The target is an SCP domain-containing protein from the archaeon Halorubrum sp. 48-1-W, and the sequence used here may represent just one domain of it.

Target sequence: MTASVGAVMNRRSALVVGATALAGCLAEADRGHQPREAEAEAHELINDARTEAGVAPVDVTDALTSAAREHSRDMLAREYYSHTTPEGDDASDRAGCSAGEILHRGEAGRMKNEGGDGVWYTYRPEELAGYVVEGWTLSSRHREILEAPRWQGVGVGVAIGDDDRFFATAVFC

The binder is a nanobody of 114 residues, numbered sequentially along the chain rather than by an antibody scheme.

Starting design: QVQLVESGGGLVQVGGSLRLSCVVSGSIFSTLIIGWYRQAPGKRREMVADITHRGRTYYAGSVKGRFTISRDNAKKTSYLQMNNVKPEDTGVYYCRLGYIKDYWGQGTQVTVSS

In silico complex, binder last:
């Protein structure tokens, strides 16, 4: 999402640690989350995994994308992690078809190894998408859904909160 | 067993060039992101460059325009071409495969001397 287009007012240049960070020069780094771009990259990675498995690629549809985005946003907003909403609606209800669904959650833009071990970023759309799709392919249950030959379409929805929590949904029909 | 083996490090003069290689075995390669990271003495390990399975590249600002990452899926190998090297490029260079299993190589030392 390019919601940060308007006037560029603030940028946080670094995560500040230690006493020197208190000199009043703390700046919020511009994390610039791009969930729409991550959705598109995830679709490409899904089709790469399907092609590697010898099955046909799936096309993005607006209906499945809307269903996936809605679910990811709902899980973020209402703080649950399930194929089923609190009201009992499942992926097929949201998609309007006999759907398959896979889910992922995590924290975007994670700093690791501050003591010199390294820095991990998932703010770039290709990193977030790679992290999500890798998780799906490492789980045999998720991979089975992702690579099932019966699907013709897919929608990917990514929701990222102000605290960098994210939810990702892929819905297949 | 997944193994990542870096090679090509060594001593290089300021302004010179080096080419690093990372050969991967024991894992699928073509659908995973591969990246290069470096750790300078007394500093934290930092990202240098990533290349996605589709060949899309990303670079740290400090190396953009001087370094080029590439991959050869048939050989399960990534390359980092380092041109116009600077003293601050000194460090141990590591390759990384994937995000979740987090496979790393042993590293190869690059030392830039004046």
């Amino acid at each position: 999402m390019t919601a940060s287009v308007g006037a560029v007012m603030n940028r946080r240049s670094a995560l500040v640690v230690g006493a020197t960070a208190l000199a009043g020069c703390l700046a919020e780094a511009d994390r610039g989350h791009q969930p729409r771009e991550a959705e598109a990259e995830a679709h490409e990675l899904i089709n790469d995994a399907r092609t590697e498995a010898g099955v046909a690629p799936v096309d993005v549809t607006d209906a499945l994308t809307s269903a996936a985005r809605e679910h990811s946003r709902d899980m973020l907003a209402r703080e649950y992690y399930s194929h089923t909403t609190p009201e009992g609606d499942d992926a097929s209800d949201r998609a309007g078809c006999s759907a398959g669904e896979i889910l992922h959650r995590g924290e975007a833009g994670r700093m690791k190894n501050e003591g010199g071990d390294g820095v991990w970023y998932t703010y770039r759309p290709e990193e977030l998408a790679g992290y999500v799709v890798e998780g799906w392919t490492l789980s045999s249950r998720h991979r089975e859904i992702l690579e099932a030959p019966r699907w013709q379409g897919v929608g990917v929805g990514v929701a990222i909160g102000d605290d960098d929590r994210f939810f990702a949904t892929a819905v297949f029909c | 067993q997944v193994q990542l083996v870096e090679s090509g490090g060594g001593l290089v003069q300021v302004g010179g060039s080096l080419r690093l290689s990372c050969v991967v075995s024991g894992s699928i390669f073509s659908t995973l992101i591969i990246g290069w990271y470096r750790q300078a003495p007394g500093k934290r390990r930092e990202m240098v460059a990533d290349i996605t399975h589709r060949g899309r590249t990303y670079y740290a600002g400090s190396v953009k325009g001087r370094f080029t990452i590439s991959r050869d899926n048939a050989k399960k190998t990534s390359y980092l071409q380092m041109n116009n090297v600077k003293p601050e490029d000194t460090g141990v260079y590591y390759c990384r495969l994937g995000y979740i299993k987090d496979y790393w190589g042993q590293g190869t030392q690059v030392t830039v001397s004046s």

The site on the target is rich in acidic residues. It takes in helical stretches from Glu41 to Glu52 and from Glu126 to Leu138, strand residues including His104 and Trp120, and loops carrying Arg12, Asn113, Glu114 and Arg124. All structures and binding effects here are computed predictions, not measurements. Each round mutates the working design, meaning the best one so far, and is compared with it.

## Round 1: Y99S

Does Y99S leave binding intact? No, it is predicted to impair binding. The mutation swaps a large aromatic ring in the binder's CDR3 for a small hydroxyl side chain. Neither the starting design nor the variant can be placed reliably on the target, so no contact explains the drop. Tyr99 stays.

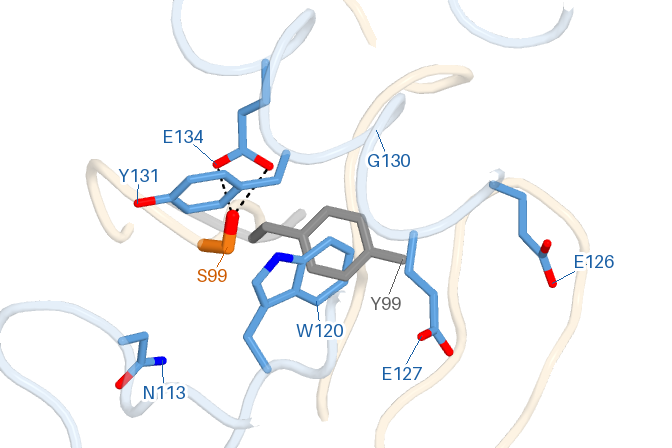
Y99S is shown with the old side chain in gray, the new one in orange and target residues, including Trp120, Glu127 and Tyr131, in blue. Each close-up shows one of several predicted models, with close polar atoms joined by dashes; the text follows the consensus of the predictions, so the two can differ.

## Round 2: Y99D

Does binding get worse or better with Y99D? Worse, according to the prediction. Aspartate removes the ring and adds a negative charge, which may be unwelcome on so acidic a target. The pose is again uncertain, so that remains a guess, and the mutation is dropped.

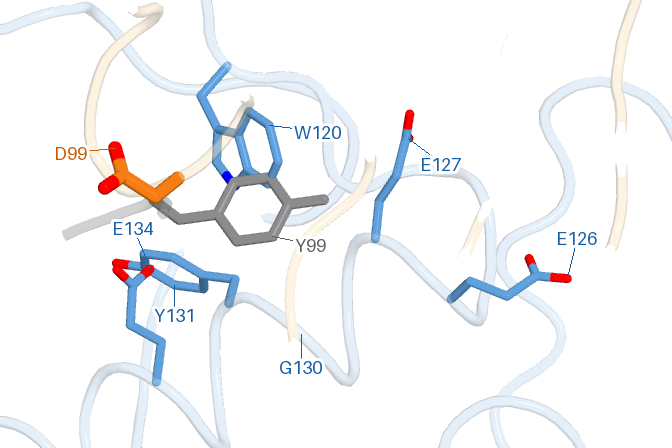
Y99D is shown with target Trp120, Glu127, Tyr131 and Glu134.

## Round 3: Y99N

True or false: Y99N would boost affinity for the target. False; predicted affinity goes down. Asparagine resembles aspartate without the charge, so charge alone cannot account for the results here. There is still no dependable pose, but all three replacements are small and polar, suggesting that the tyrosine's bulk or ring matters. The starting design remains the working design.

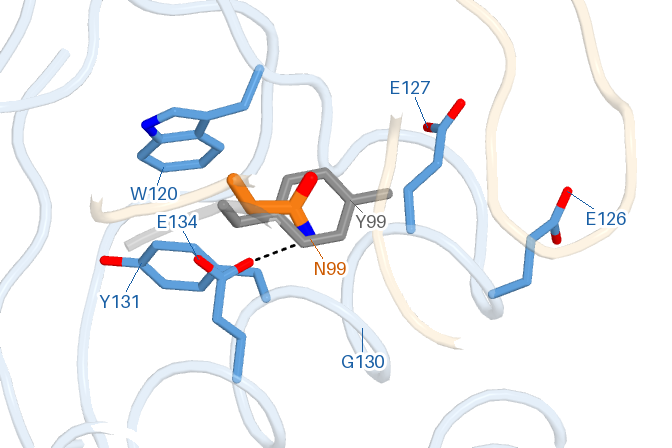
Y99N is shown with target Trp120, Glu127, Gly130 and Tyr131.

## Round 4: D102W

Can I order D102W without worrying about losing binding? Going by the model, yes: binding should improve greatly. With Asp102 in CDR3 the binder has no settled pose, whereas the variant docks with Trp102 against the target's Asn113 and Gly118. A broad indole ring can lie on the backbone that a glycine leaves exposed, and shedding a negative charge may also help. D102W enters the working design.

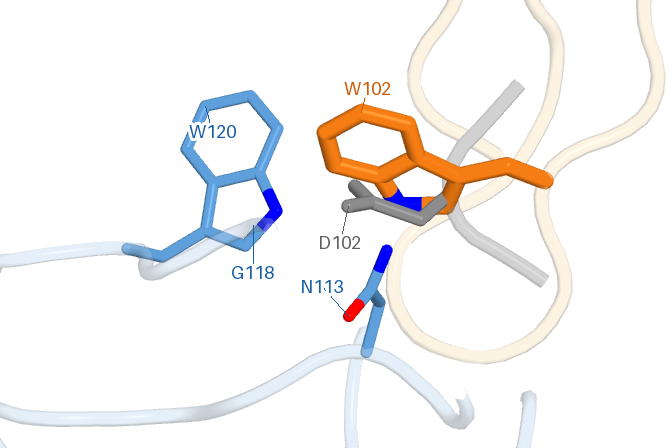
D102W is shown with target Asn113, Gly118 and Trp120.

## Round 5: S30N/Y58F/Y99A

Does S30N/Y58F/Y99A leave binding intact? No, predicted binding is badly impaired. In CDR1, Ser30 hydrogen-bonds to target Glu52, which Asn30 only grazes. In CDR2, Phe58 still rests against target Glu127 but lacks the hydroxyl for Tyr58's hydrogen bond to it.

The binder's Tyr99 lies among target Trp120, Glu127, Gly130 and Tyr131. Of these, alanine reaches only Trp120, though the backbone hydrogen bond to target Glu134 survives. Elsewhere, the binder's Trp102 loses target Gly118. Any of the three mutations could contribute, and none is kept.

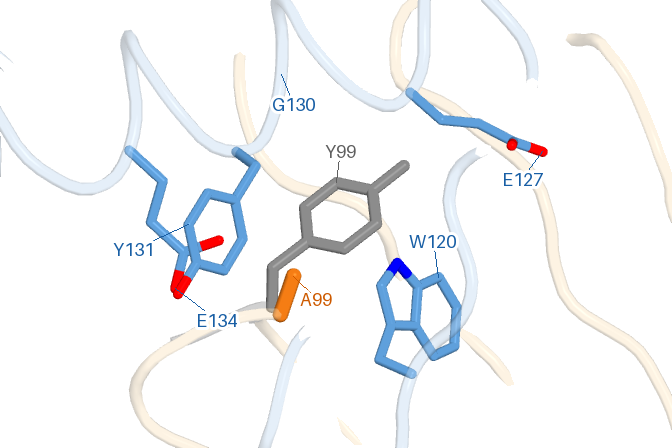
Y99A is shown with target Trp120, Glu127, Gly130, Tyr131 and Glu134.

## Round 6: T52N

Is binding worse or better with T52N? Better, the prediction says. The binder's Thr52, in CDR2, only brushes target Glu126 and Glu127, while Asn52 forms a hydrogen bond to Glu127. Its amide reaches farther than threonine's hydroxyl and is a good donor for a carboxylate, which probably explains the gain.

The binder's Tyr58 also picks up target Trp120, while its Arg96 leaves that residue and its Arg54 loses a salt bridge to target Glu44. T52N joins D102W in the working design.

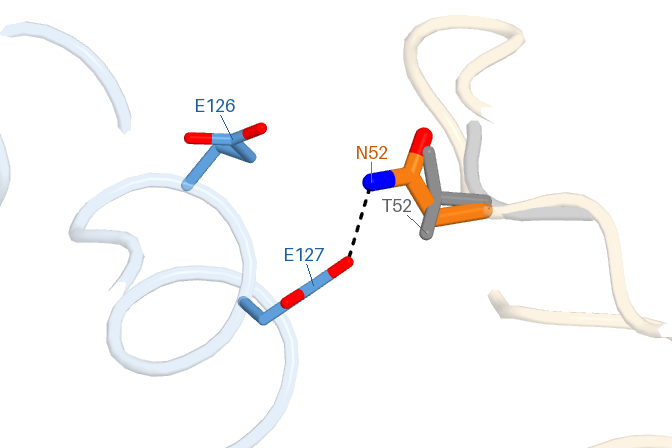
T52N is shown with target Glu126 and Glu127.

## Round 7: F29K/R56Y/I100K

True or false: F29K/R56Y/I100K would raise affinity. False; computed affinity falls sharply, and the variant has no reliable pose. Beforehand, Phe29 in CDR1 hardly meets the target, and Arg56 in CDR2 forms a salt bridge with target Glu126 while sitting near the like-charged Arg124.

Ile100 in CDR3 nestles among target Glu114, Tyr131, Glu134 and Leu138. Lysine may suit that partly hydrophobic spot poorly despite the nearby acids, but the three effects cannot be separated. The working design is unchanged.

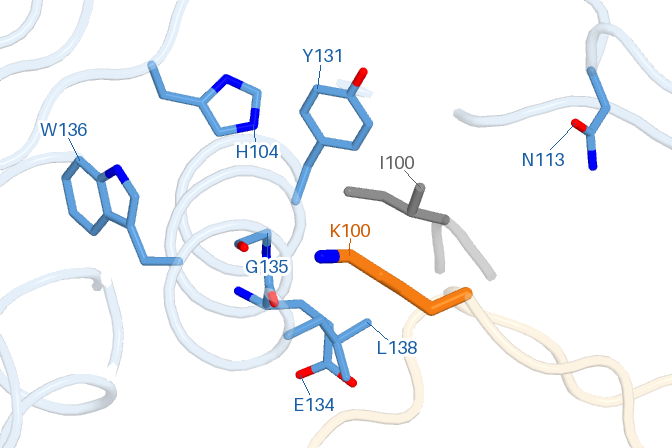
I100K is shown with target His104, Tyr131, Glu134 and Leu138.

## Round 8: D50M/Y58A/Y99K

Can I order D50M/Y58A/Y99K without risking binding? No, binding is expected to drop steeply. The binder's Asp50 in CDR2, Tyr58 and Tyr99 all contact target Trp120, and both tyrosines also meet target Glu127. The variant cannot be docked with confidence. Removing both rings plausibly strips away the packing around Trp120, although the methionine may share the blame. All three mutations are discarded.

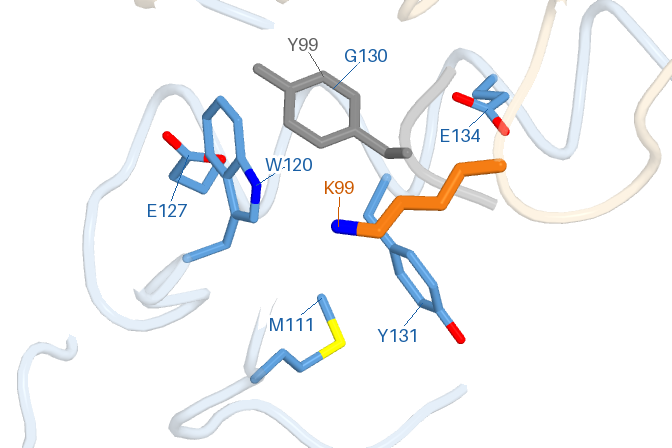
Y99K is shown with target Trp120, Glu127, Tyr131 and Glu134.

## Round 9: K101H

Does binding survive K101H intact? No, it suffers heavily in the prediction. Lys101 in CDR3 forms a salt bridge with target Glu114, touches Leu138 and hydrogen-bonds through its backbone to Glu134. Histidine, shorter and mostly uncharged, keeps only the Leu138 contact.

The pose shifts, and the binder's Ile100 loses its backbone pairing with target Glu114. The lysine's reach and charge seem to help hold this loop in place, so it stays.

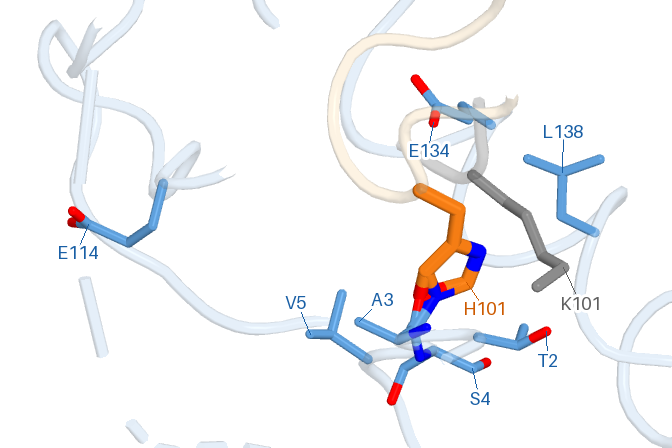
K101H is shown with target Glu114, Glu134 and Leu138.

## Round 10: G98R

Does G98R make binding worse or better? Much worse, as modelled. Gly98 in CDR3 makes only glancing contact with target Glu134. Arg98 instead leans on target Trp120, and the binder moves. Its Thr31 trades target Leu45 and Asp48 for Val133 and Thr137, and its Arg54 comes away from target Glu41. The loop may need glycine's small size or backbone freedom to seat properly. Gly98 is retained.

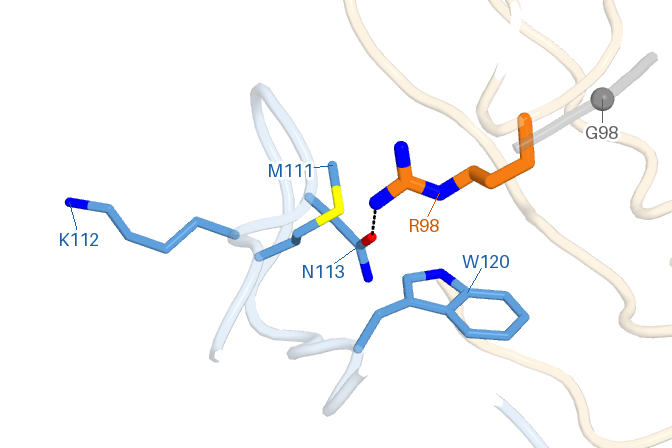
G98R is shown with target Met111, Asn113 and Trp120, with the old binder laid onto the new pose.

## Round 11: K101P

True or false: K101P would strengthen binding. False; predicted affinity goes far down, and no trustworthy pose remains. Like histidine, proline cannot reproduce the lysine's salt bridge to target Glu114. It also constrains the loop and lacks a backbone NH, which would be expected to cost the hydrogen bond to target Glu134. Lys101 stays again.

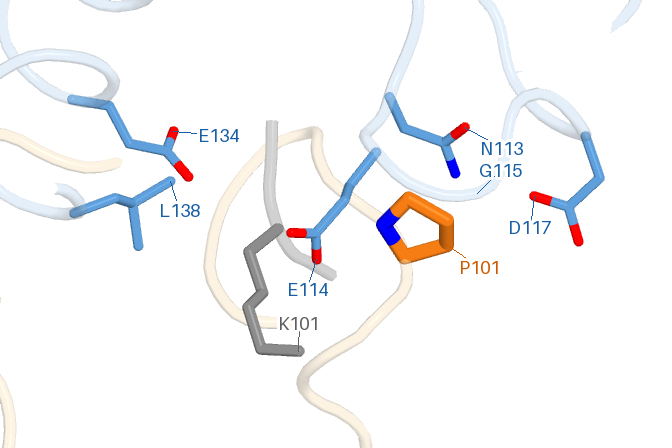
K101P is shown with target Glu114, Glu134 and Leu138, with the variant laid onto the earlier design's pose.

## Round 12: L32Q/R56T/I100Y

Can I order L32Q/R56T/I100Y without fear of losing binding? Yes, binding is predicted to improve. Tyr100 keeps the isoleucine's backbone hydrogen bonds to target Glu114 and Glu134 and its contact with Tyr131, and it exchanges Leu138 for His104 and Gly135. A flat ring may fill this space more fully.

Thr56 gives up the salt bridge to target Glu126 but still touches Arg124, now without charge repulsion. In CDR1, Gln32 only skims target Glu134, which Leu32 pressed against.

The pose shifts too. The binder's Asn52 gains a hydrogen bond to target Glu126, and its Asp50 and Tyr58 now sit against target Arg12. No mutation can be credited alone, and all three enter the working design.

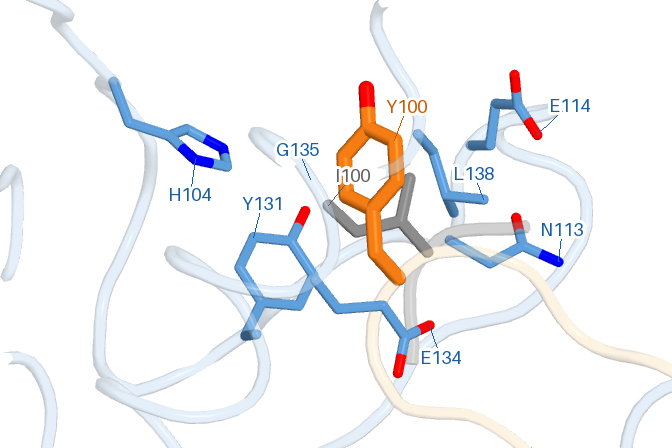
I100Y is shown with target His104, Glu114, Tyr131, Glu134 and Gly135.

## Round 13: I28K

Does I28K leave binding intact? No, the model predicts a large loss. Ile28 in CDR1 rests against target Glu52, yet lysine makes no lasting target contact despite its complementary charge.

The binder shifts, pulling its Thr31 off target Leu45 and Asp48 and breaking the hydrogen bond from its Asn52 to target Glu127. Isoleucine's compact, nonpolar shape may help position CDR1, and it is kept.

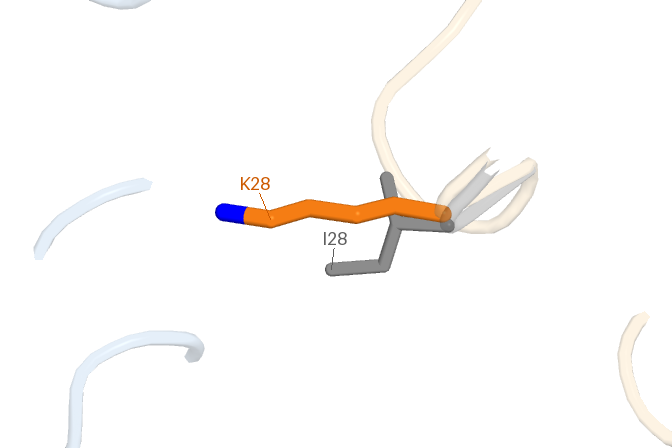
I28K is shown with the old binder laid onto the new pose and no target residue close enough to draw.

## Round 14: Y58W

Would binding be worse or better with Y58W? Far worse, by the prediction. Tyr58 lies against target Arg12, whereas the larger tryptophan meets target Arg124 and Glu126 in a displaced pose. The binder's Asn52 loses target Glu127, and its Asp50 ends up near that like charge, though it gains a salt bridge to target Arg124. Tyrosine's particular shape and hydroxyl seem to fit better, so it stays.

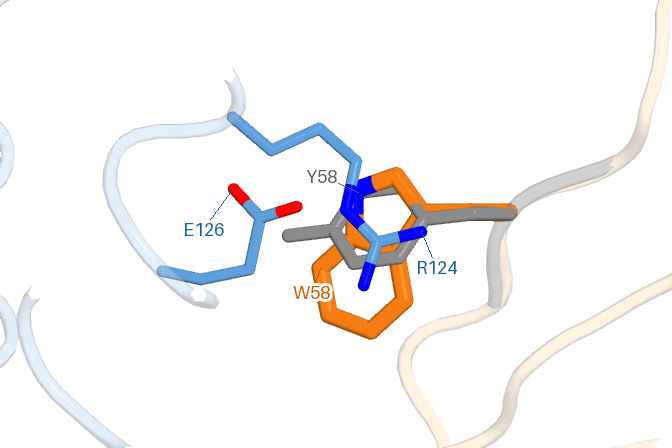
Y58W is shown with target Arg124 and Glu126, with the old binder laid onto the new pose.

## Round 15: G98S

True or false: G98S would boost affinity. False; expected affinity drops a long way, and the pose becomes uncertain. Gly98's faint contact with target Glu134 does not explain such a loss. Since small serine and large arginine both fare badly, the loop probably needs a backbone shape or close fit that glycine allows. The mutation is dropped.

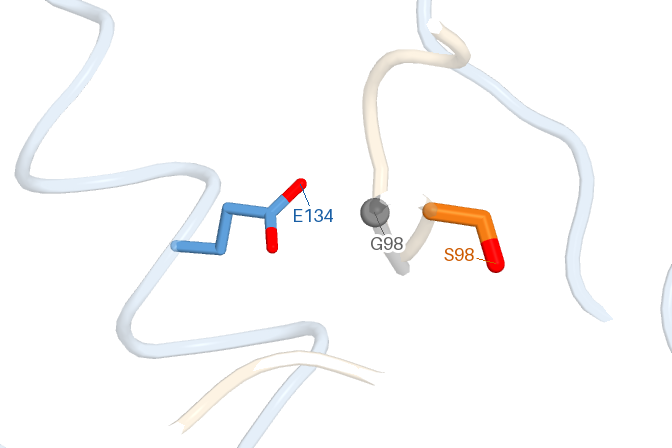
G98S is shown with target Glu134, with the variant laid onto the earlier design's pose.

## What this target wants

The best design comes from round 12 and carries L32Q/T52N/R56T/I100Y/D102W. It has a confidently modelled interface and is predicted to bind far better than the start.

Final design: QVQLVESGGGLVQVGGSLRLSCVVSGSIFSTQIIGWYRQAPGKRREMVADINHRGTTYYAGSVKGRFTISRDNAKKTSYLQMNNVKPEDTGVYYCRLGYYKWYWGQGTQVTVSS

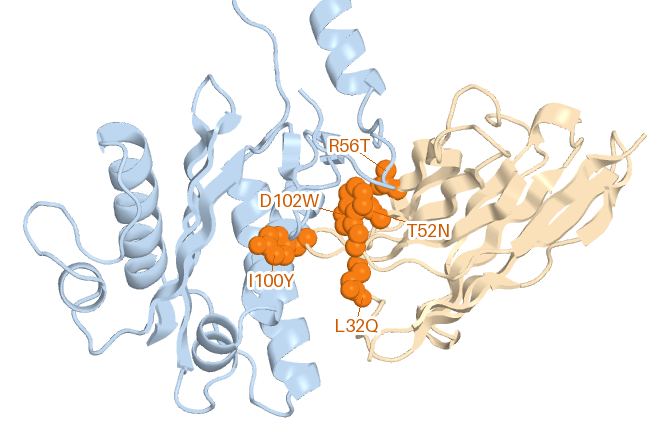
The final complex is shown with the target in pale blue, the binder in pale orange and the side chains that differ from the start as orange spheres.

The predictions favor an aromatic CDR3, with Tyr99 against target Trp120 and Tyr131, Tyr100 beside target His104 and Gly135, and Trp102 over target Asn113, Gly118 and Val119. D102W gives the largest predicted gain, while Tyr100 is supported only as part of a combination. The loop also appears to need glycine at 98, lysine at 101 to pair with target Glu114, and backbone hydrogen bonds to target Glu114 and Glu134.

In CDR2, the models favor Asn52 as a hydrogen-bond donor to target Glu126 and Glu127, and Tyr58 against target Arg12. The binder's Asp50 forms a salt bridge with that arginine, and its His53 and Arg54 engage target Glu41. In CDR1, they favor nonpolar Ile28 against target Glu52, with Thr31 resting on target Leu45 and Asp48.

The predictions argue against small polar residues at binder position 99, replacing Gly98 or Lys101, and enlarging Tyr58 to tryptophan. They also discourage adding positive charge simply because the target is acidic, since every variant with a new lysine or arginine fares much worse.